Designing a minibinder for D-alanine--poly(phosphoribitol) ligase subunit 2

The target is D-alanine--poly(phosphoribitol) ligase subunit 2.

Target sequence: MEGIEKTVHAYILDEFLPGEDPAELTDQTPLITGGILDSITTLKLVTFLEDHYNITVEAHEAGVDHLDSIRQIADLVAEKTRAA

Starting binder: MSERERAREKIRRRMEIAVPLIREGRGQGRSSEELVEEIAEVFRRYFPDELREAGMTPEELEELAAAVVAAA

Backbone model:
Amino acid sequence: MEGIEKTVHAYILDEFLPGEDPAELTDQTPLITGGILDSITTLKLVTFLEDHYNITVEAHEAGVDHLDSIRQIADLVAEKTRAA
Amino acid sequence: MSERERAREKIRRRMEIAVPLIREGRGQGRSSEELVEEIAEVFRRYFPDELREAGMTPEELEELAAAVVAAA
């Protein structure tokens, strides 16, 4: 869980928030509803998660119900790796 | 199943994710034909290595995008 959050935090900062203060991105920061992720960057995030963790994300999981915070993303990844 | 078949299935699955995201993000005023074109362009631009592994021709990519958009 914590390792997943750190990995996803670094990915989002490096790919979508270059030059931003890392402390401004918390595990509860709204990603989609807060305007950090748009349609394209959400798709890129999903493909990163699938490739990095060797999991499959379903279409209904690729939205605000599962991807609107780093905590939610980590929960999804943890569930997918257990179910695998 | 061959590596090409696995790569094509992965593209289909990711396209199924991409369609509702792009449709929702655009909101309104977009025809299905315009959406299909955008989906195909997104995959050509952001996933070229995956398309190459899949042996996906431009025509096959557009056909797949049209099928996924129609099913959505």
């Amino acid at each position: 869980m914590e390792g997943i959050e750190k990995t996803v935090h670094a990915y989002i900062l490096d790919e979508f928030l270059p030059g931003e203060d890392p402390a401004e991105l918390t595990d509860q920061t709204p990603l989609i509803t807060g305007g950090i992720l748009d349609s394209i960057t959400t798709l890129k995030l999903v493909t990163f998660l699938e490739d990095h963790y060797n999991i499959t994300v379903e279409a209904h999981e690729a939205g605000v119900d599962h991807l609107d915070s780093i905590r939610q993303i980590a929960d999804l990844v943890a569930e997918k790796t257990r179910a695998a | 199943m061959s590596e090409r078949e696995r790569a094509r299935e992965k593209i289909r699955r990711r396209m199924e994710i991409a369609v509702p995201l792009i449709r929702e993000g655009r909101g309104q005023g977009r025809s299905s034909e315009e959406l299909v074109e955008e989906i195909a362009e997104v995959f050509r631009r952001y996933f070229p290595d995956e398309l190459r592994e899949a042996g996906m021709t431009p025509e096959e990519l557009e056909e797949l995008a049209a099928a996924v958009v129609a099913a959505a």

All structures, and all effects on binding, are computed rather than measured.

Problem 1. The starting binder is the first baseline. Its Arg14 touches target Thr47 and forms salt bridges with target Glu50 and Asp51, while its Ile17 and Val42 meet target Ala59 and Ile40, respectively. What does R14Y/I17R/V42R do?

Solution. Predicted binding is much weaker, and the baseline stays. No reliable pose emerges, plausibly because the mutant removes a charge beside acids and adds charges at nonpolar contacts.

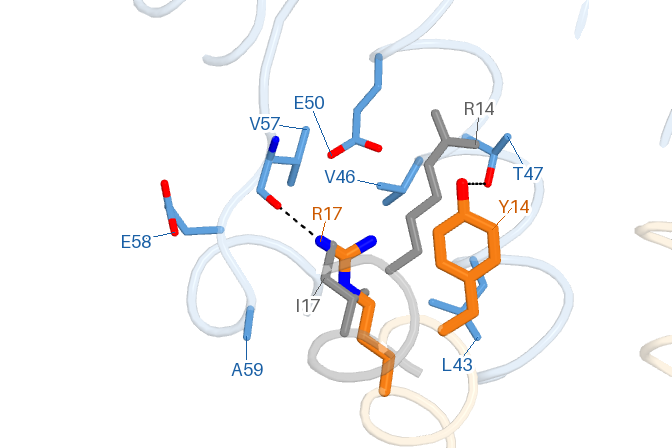
I17R and R14Y near target Thr47, Glu50 and Ala59, with old side chains gray, new ones orange and target residues blue. In every panel, a dashed line is a polar contact in that particular model; some don't hold up in repeat predictions, and the text doesn't count them.

Problem 2. Binder Arg13 pairs with target Glu58. How does R13N/R14T/I17M fare, which also replaces the salt-bridging Arg14 and nonpolar Ile17?

Solution. It is discarded, with far weaker predicted binding. The binder cannot be placed confidently, perhaps because neutral side chains cannot replace the arginines' attraction to an acidic surface.

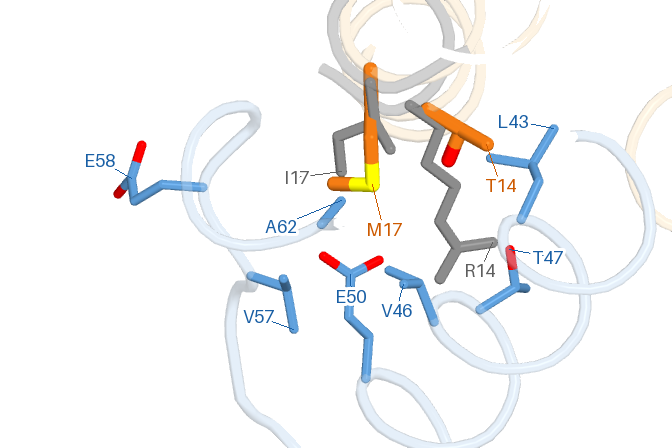
I17M and R14T near target Leu43, Thr47 and Glu50.

Problem 3. Binder Phe47 rests against target Leu43 and Thr47. What follows from R13Y/R14W/F47L, which shrinks it and makes both salt-bridging arginines aromatic?

Solution. Much weaker predicted binding leaves the baseline in place. The pose is uncertain, but aromatic bulk seems a poor substitute for charge.

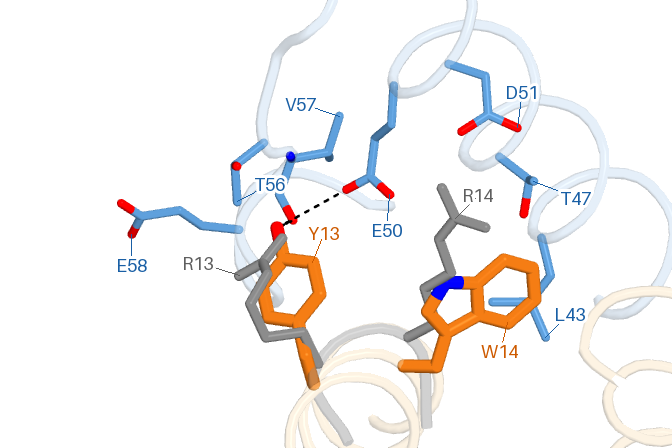
R14W and R13Y near target Glu50, Asp51 and Glu58.

Problem 4. Of the binder residues replaced in A7E/I17V/R44E/L61A, only Ile17 steadily touches the target, at Ala59. What happens?

Solution. Predicted binding is about the same, and the changes are not kept. Val17 meets target Leu43 and Ala59, suggesting that a smaller branched hydrocarbon can do isoleucine's job.

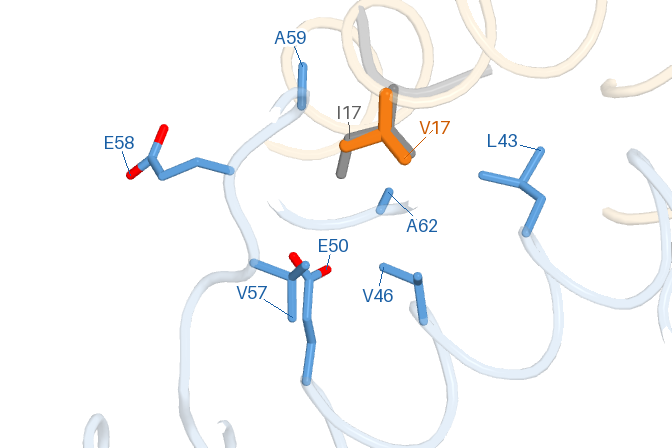
I17V near target Leu43 and Ala59.

Problem 5. Binder Ser2, Ala7 and Leu64 have no lasting target contacts. Does S2T/A7E/L64M matter?

Solution. Predicted binding is essentially unchanged, so the baseline stands. The new residues also stay off the target, and binder Leu21 loses contact with target Leu43 at no evident cost.

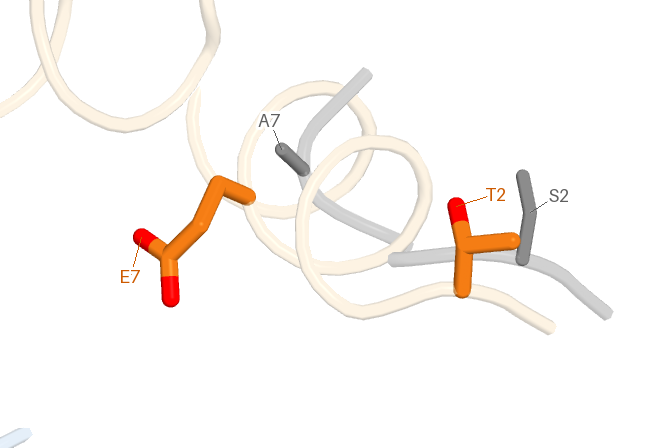
S2T and A7E, with no target residue close enough to draw.

Problem 6. Binder Leu21 lies against target Ser39, Thr42 and Leu43, with a backbone hydrogen bond to Ser39. What does R13N/R14I/L21E/F47W do, which also alters the salt-bridging arginines and the ring beside target Thr47?

Solution. Predicted binding is weaker, and the mutant is dropped. In a shifted pose, Ile14 touches target Leu43 and Thr47, Trp47 meets target Leu43 and Lys44 and hydrogen-bonds to Thr47, Glu21 retains only target Ser39, and Asn13 has no steady partner. Binder Lys10 now pairs with target Asp51, apparently too little to offset the lost arginine bridges.

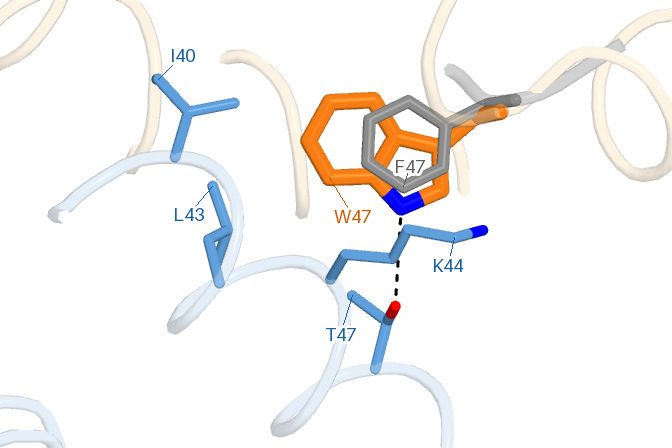
F47W near target Leu43, Lys44 and Thr47, with the old binder laid onto the new pose.

Problem 7. Binder Tyr46, on the second helix, touches target Ile40, while Arg30 and Glu41 have no steady target partners. How does R30M/E41R/Y46H fare?

Solution. Predicted binding is stronger, and this becomes the baseline. His46 keeps target Ile40 and adds packing and a hydrogen bond with target Lys44. Its compact polar ring may suit this partly charged spot, though Met30 and Arg41 could contribute indirectly.

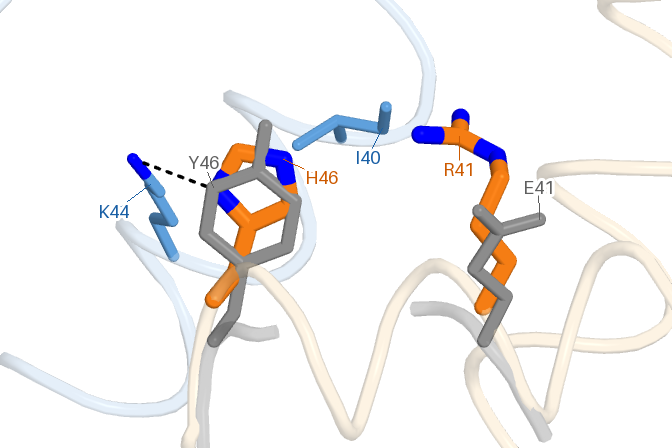
Y46H and E41R, with target Ile40 and Lys44.

Problem 8. Binder Ile17, Phe43 and Phe47 now all contact target Leu43, and binder Lys10 grazes target Asp51. What does K10R/I17T/F43A/F47V do?

Solution. It makes predicted binding much weaker and is set aside. No dependable pose remains, and the smaller side chains probably dismantle the nonpolar cover over target Leu43.

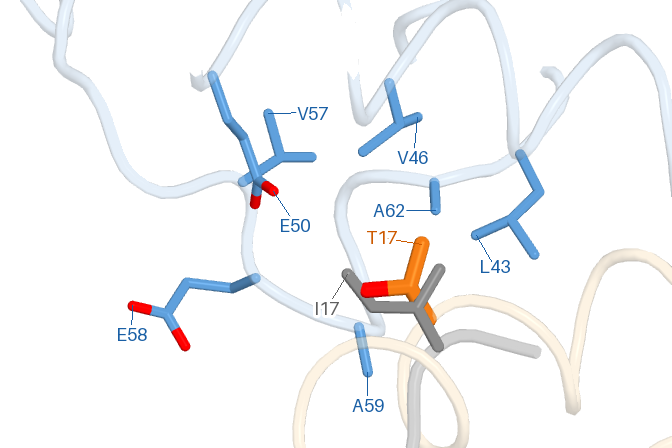
I17T near target Leu43 and Ala59.

Problem 9. Binder Glu16 brushes target Ala59, Ile17 meets target Leu43 and Ala59, and Leu21 sits against target Ser39, Thr42 and Leu43. What comes of E16D/I17L/L21Y?

Solution. Predicted binding is far weaker, so the baseline holds. With no trustworthy pose, contacts cannot explain this, although leucine's different branching or tyrosine's bulk may spoil the fit.

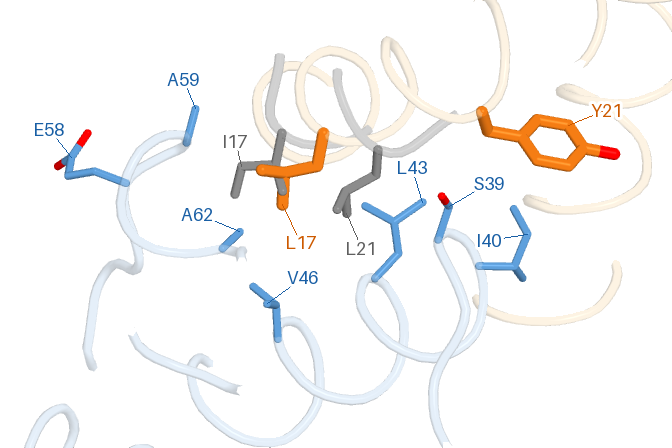
I17L and L21Y near target Ser39, Leu43 and Ala59.

Problem 10. Binder Ile17 and Ala18 touch target Leu43, and Ile22 skims target Ser39. What if all become rings, in I17W/A18Y/I22H?

Solution. The mutant is rejected for much weaker predicted binding. Trp17 extends to target Val46 and Ala62, Tyr18 to target Ser39 and Ile40, and His22 hydrogen-bonds to that serine. However, binder Leu21 loses its backbone bond and its contact with target Leu43, so the added bulk may disturb neighboring packing.

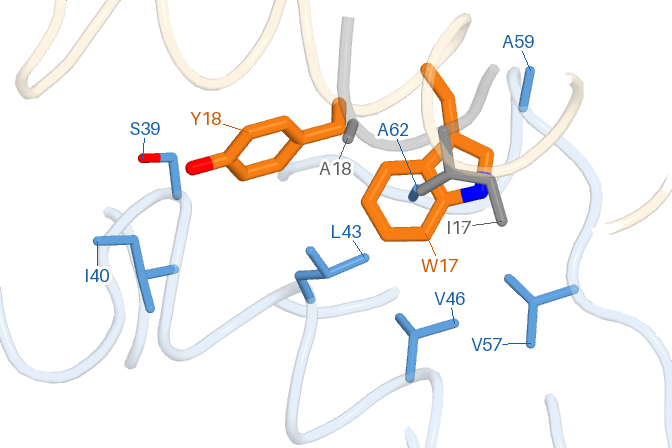
I17W and A18Y near target Ile40, Leu43, Val46 and Ala62.

Problem 11. In this baseline, binder Arg13 pairs with target Glu50, touches target Thr56 and hydrogen-bonds to the target's Val57 backbone. Binder Glu16 and Val42 lie by target Ala59 and Ile40. How does R13F/E16F/V42W fare?

Solution. Far weaker binding is predicted, and nothing is kept. The pose is unresolved. Phenylalanine cannot make arginine's polar bonds, and tryptophan may crowd target Ile40.

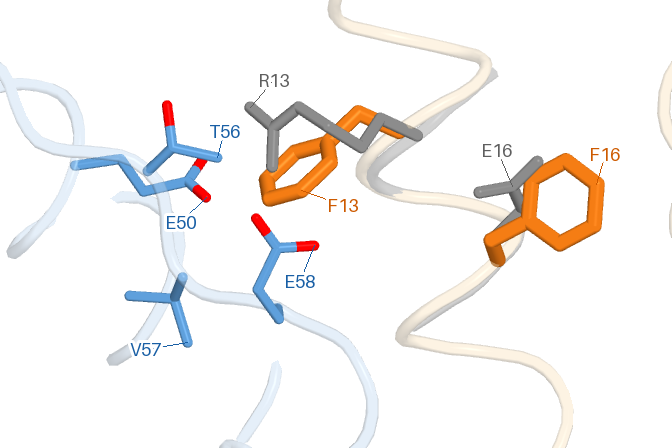
R13F and E16F, laid onto the baseline pose, near target Glu50, Thr56 and Val57.

Problem 12. Among the binder residues replaced in M1P/E3R/I22L/E53A, only Ile22 reaches the target, lightly, at Ser39. What is the effect?

Solution. Stronger predicted binding makes this the baseline. Leu22 still only grazes target Ser39, and binder His46 loses its hydrogen bond, so contacts do not explain the gain. A more positive binder may suit the acidic target.

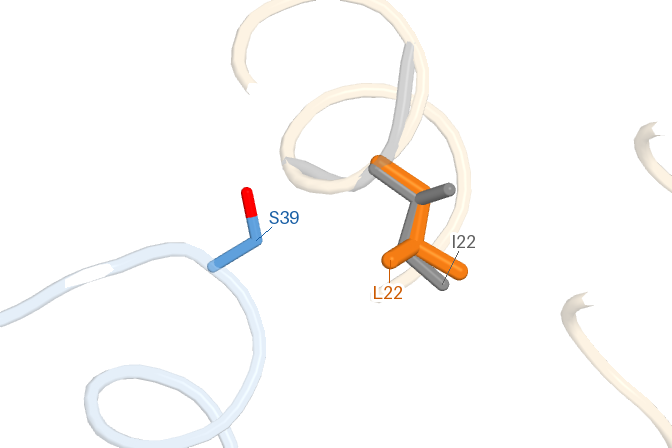
I22L beside target Ser39.

Problem 13. Binder Arg13 bridges to target Glu50, Ile17 meets target Leu43 and Ala59, and the binder's own Glu50 sits near the like-charged target Asp51. What does R13Y/I17P/E50D do?

Solution. Predicted binding becomes much weaker, and the baseline remains. No convincing pose is found. Proline likely disrupts the first helix, while tyrosine forfeits a salt bridge.

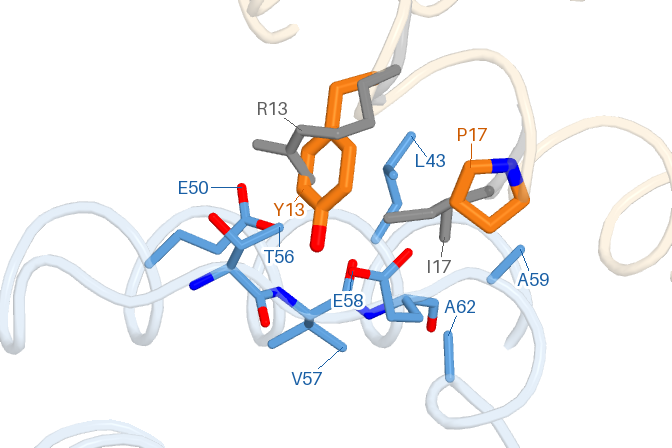
I17P and R13Y, laid onto the baseline pose, near target Leu43, Glu50 and Ala59.

Problem 14. Binder Ala18 touches target Leu43, Glu16 brushes target Ala59, and Glu63 has no steady contact. What follows from E16R/A18L/E63R?

Solution. Predicted binding is stronger, and all the changes carry forward. Leu18 spans target Ser39 and Leu43, while Arg16 still just brushes target Ala59. Binder Arg14 gains contact with target Leu43 as Leu21 loses it, Ile17 reaches target Ala62, and His46 regains its hydrogen bond. Fuller packing, added positive charge or both could be responsible.

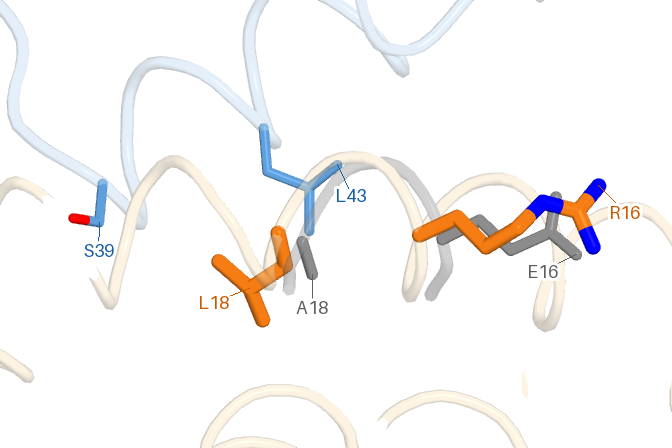
A18L and E16R, with target Ser39 and Leu43.

Problem 15. Binder Pro20, Arg45 and Ala53 sit in helices without steady target contacts. Does P20A/R45T/A53P matter?

Solution. It gives stronger predicted binding and becomes the baseline. The new residues stay off the target, but binder Arg26 replaces Leu21 in hydrogen-bonding to target Ser39, His46 trades its earlier contacts with target Lys44 for a backbone hydrogen bond, and binder Glu50 meets target Thr47. Removing proline from the first helix may let the interface settle, though that change is not tested alone.

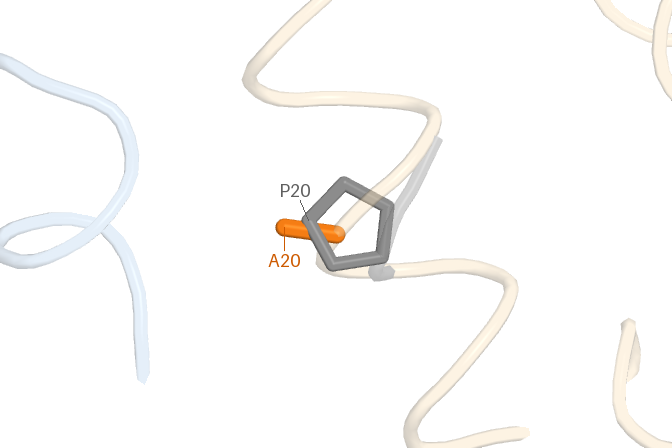
P20A, with no target residue close enough to draw.

Problem 16. Binder Ile17 now contacts target Leu43, Glu58, Ala59 and Ala62. Binder Leu21 meets target Ser39 and Thr42, and Phe43 meets target Leu43. How does I17Y/L21S/F43V fare?

Solution. Predicted binding is much weaker, and the mutant is dropped. Tyr17 gains target Ser39 but loses Glu58 and Ala59, Ser21 only skims target Ser39, and Val43 loses contact. Binder Arg14 also loses its bridge to target Asp51, suggesting that altered packing unsettles the charged contacts.

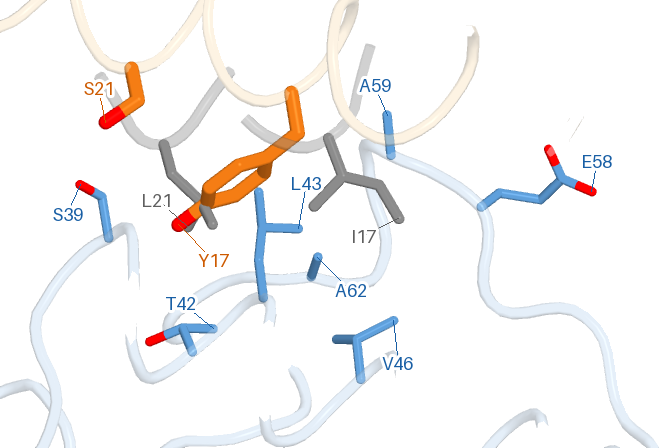
I17Y and L21S near target Ser39, Thr42, Leu43 and Ala62.

The best design is mutant 15, which accumulates the changes of mutants 7, 12, 14 and 15. Its predicted binding is far stronger than the starting binder's, with a confidently modelled interface.

Final binder: PSRRERAREKIRRRMRILVALLREGRGQGMSSEELVEEIARVFRTHFPDELRPAGMTPEELERLAAAVVAAA

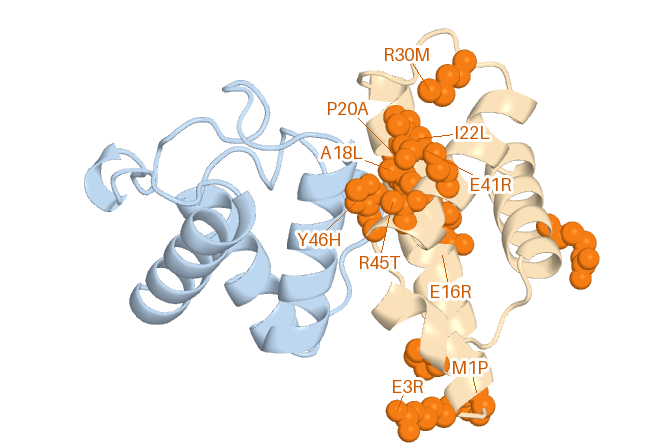
The final complex, with the target pale blue, the binder pale orange and side chains that differ from the start as orange spheres.

The predictions favor arginines at binder positions 13 and 14, facing the acidic patch of target Glu50 and Asp51. Beside them, they favor nonpolar cover for target Leu43: isoleucine or perhaps valine at binder position 17, leucine at 18, and phenylalanines at 43 and 47. Binder Leu21 and Arg26 engage target Ser39, while Val42 and His46 cover target Ile40, with histidine also reaching target Lys44.

They disfavor losing the arginines, putting aromatic rings, polar residues or proline at binder position 17, replacing Leu21 with a polar or bulky residue, and shrinking the phenylalanines. Fewer surface acids and a proline-free first helix may also help. Because every mutant combines several changes, these preferences for single positions remain inferences.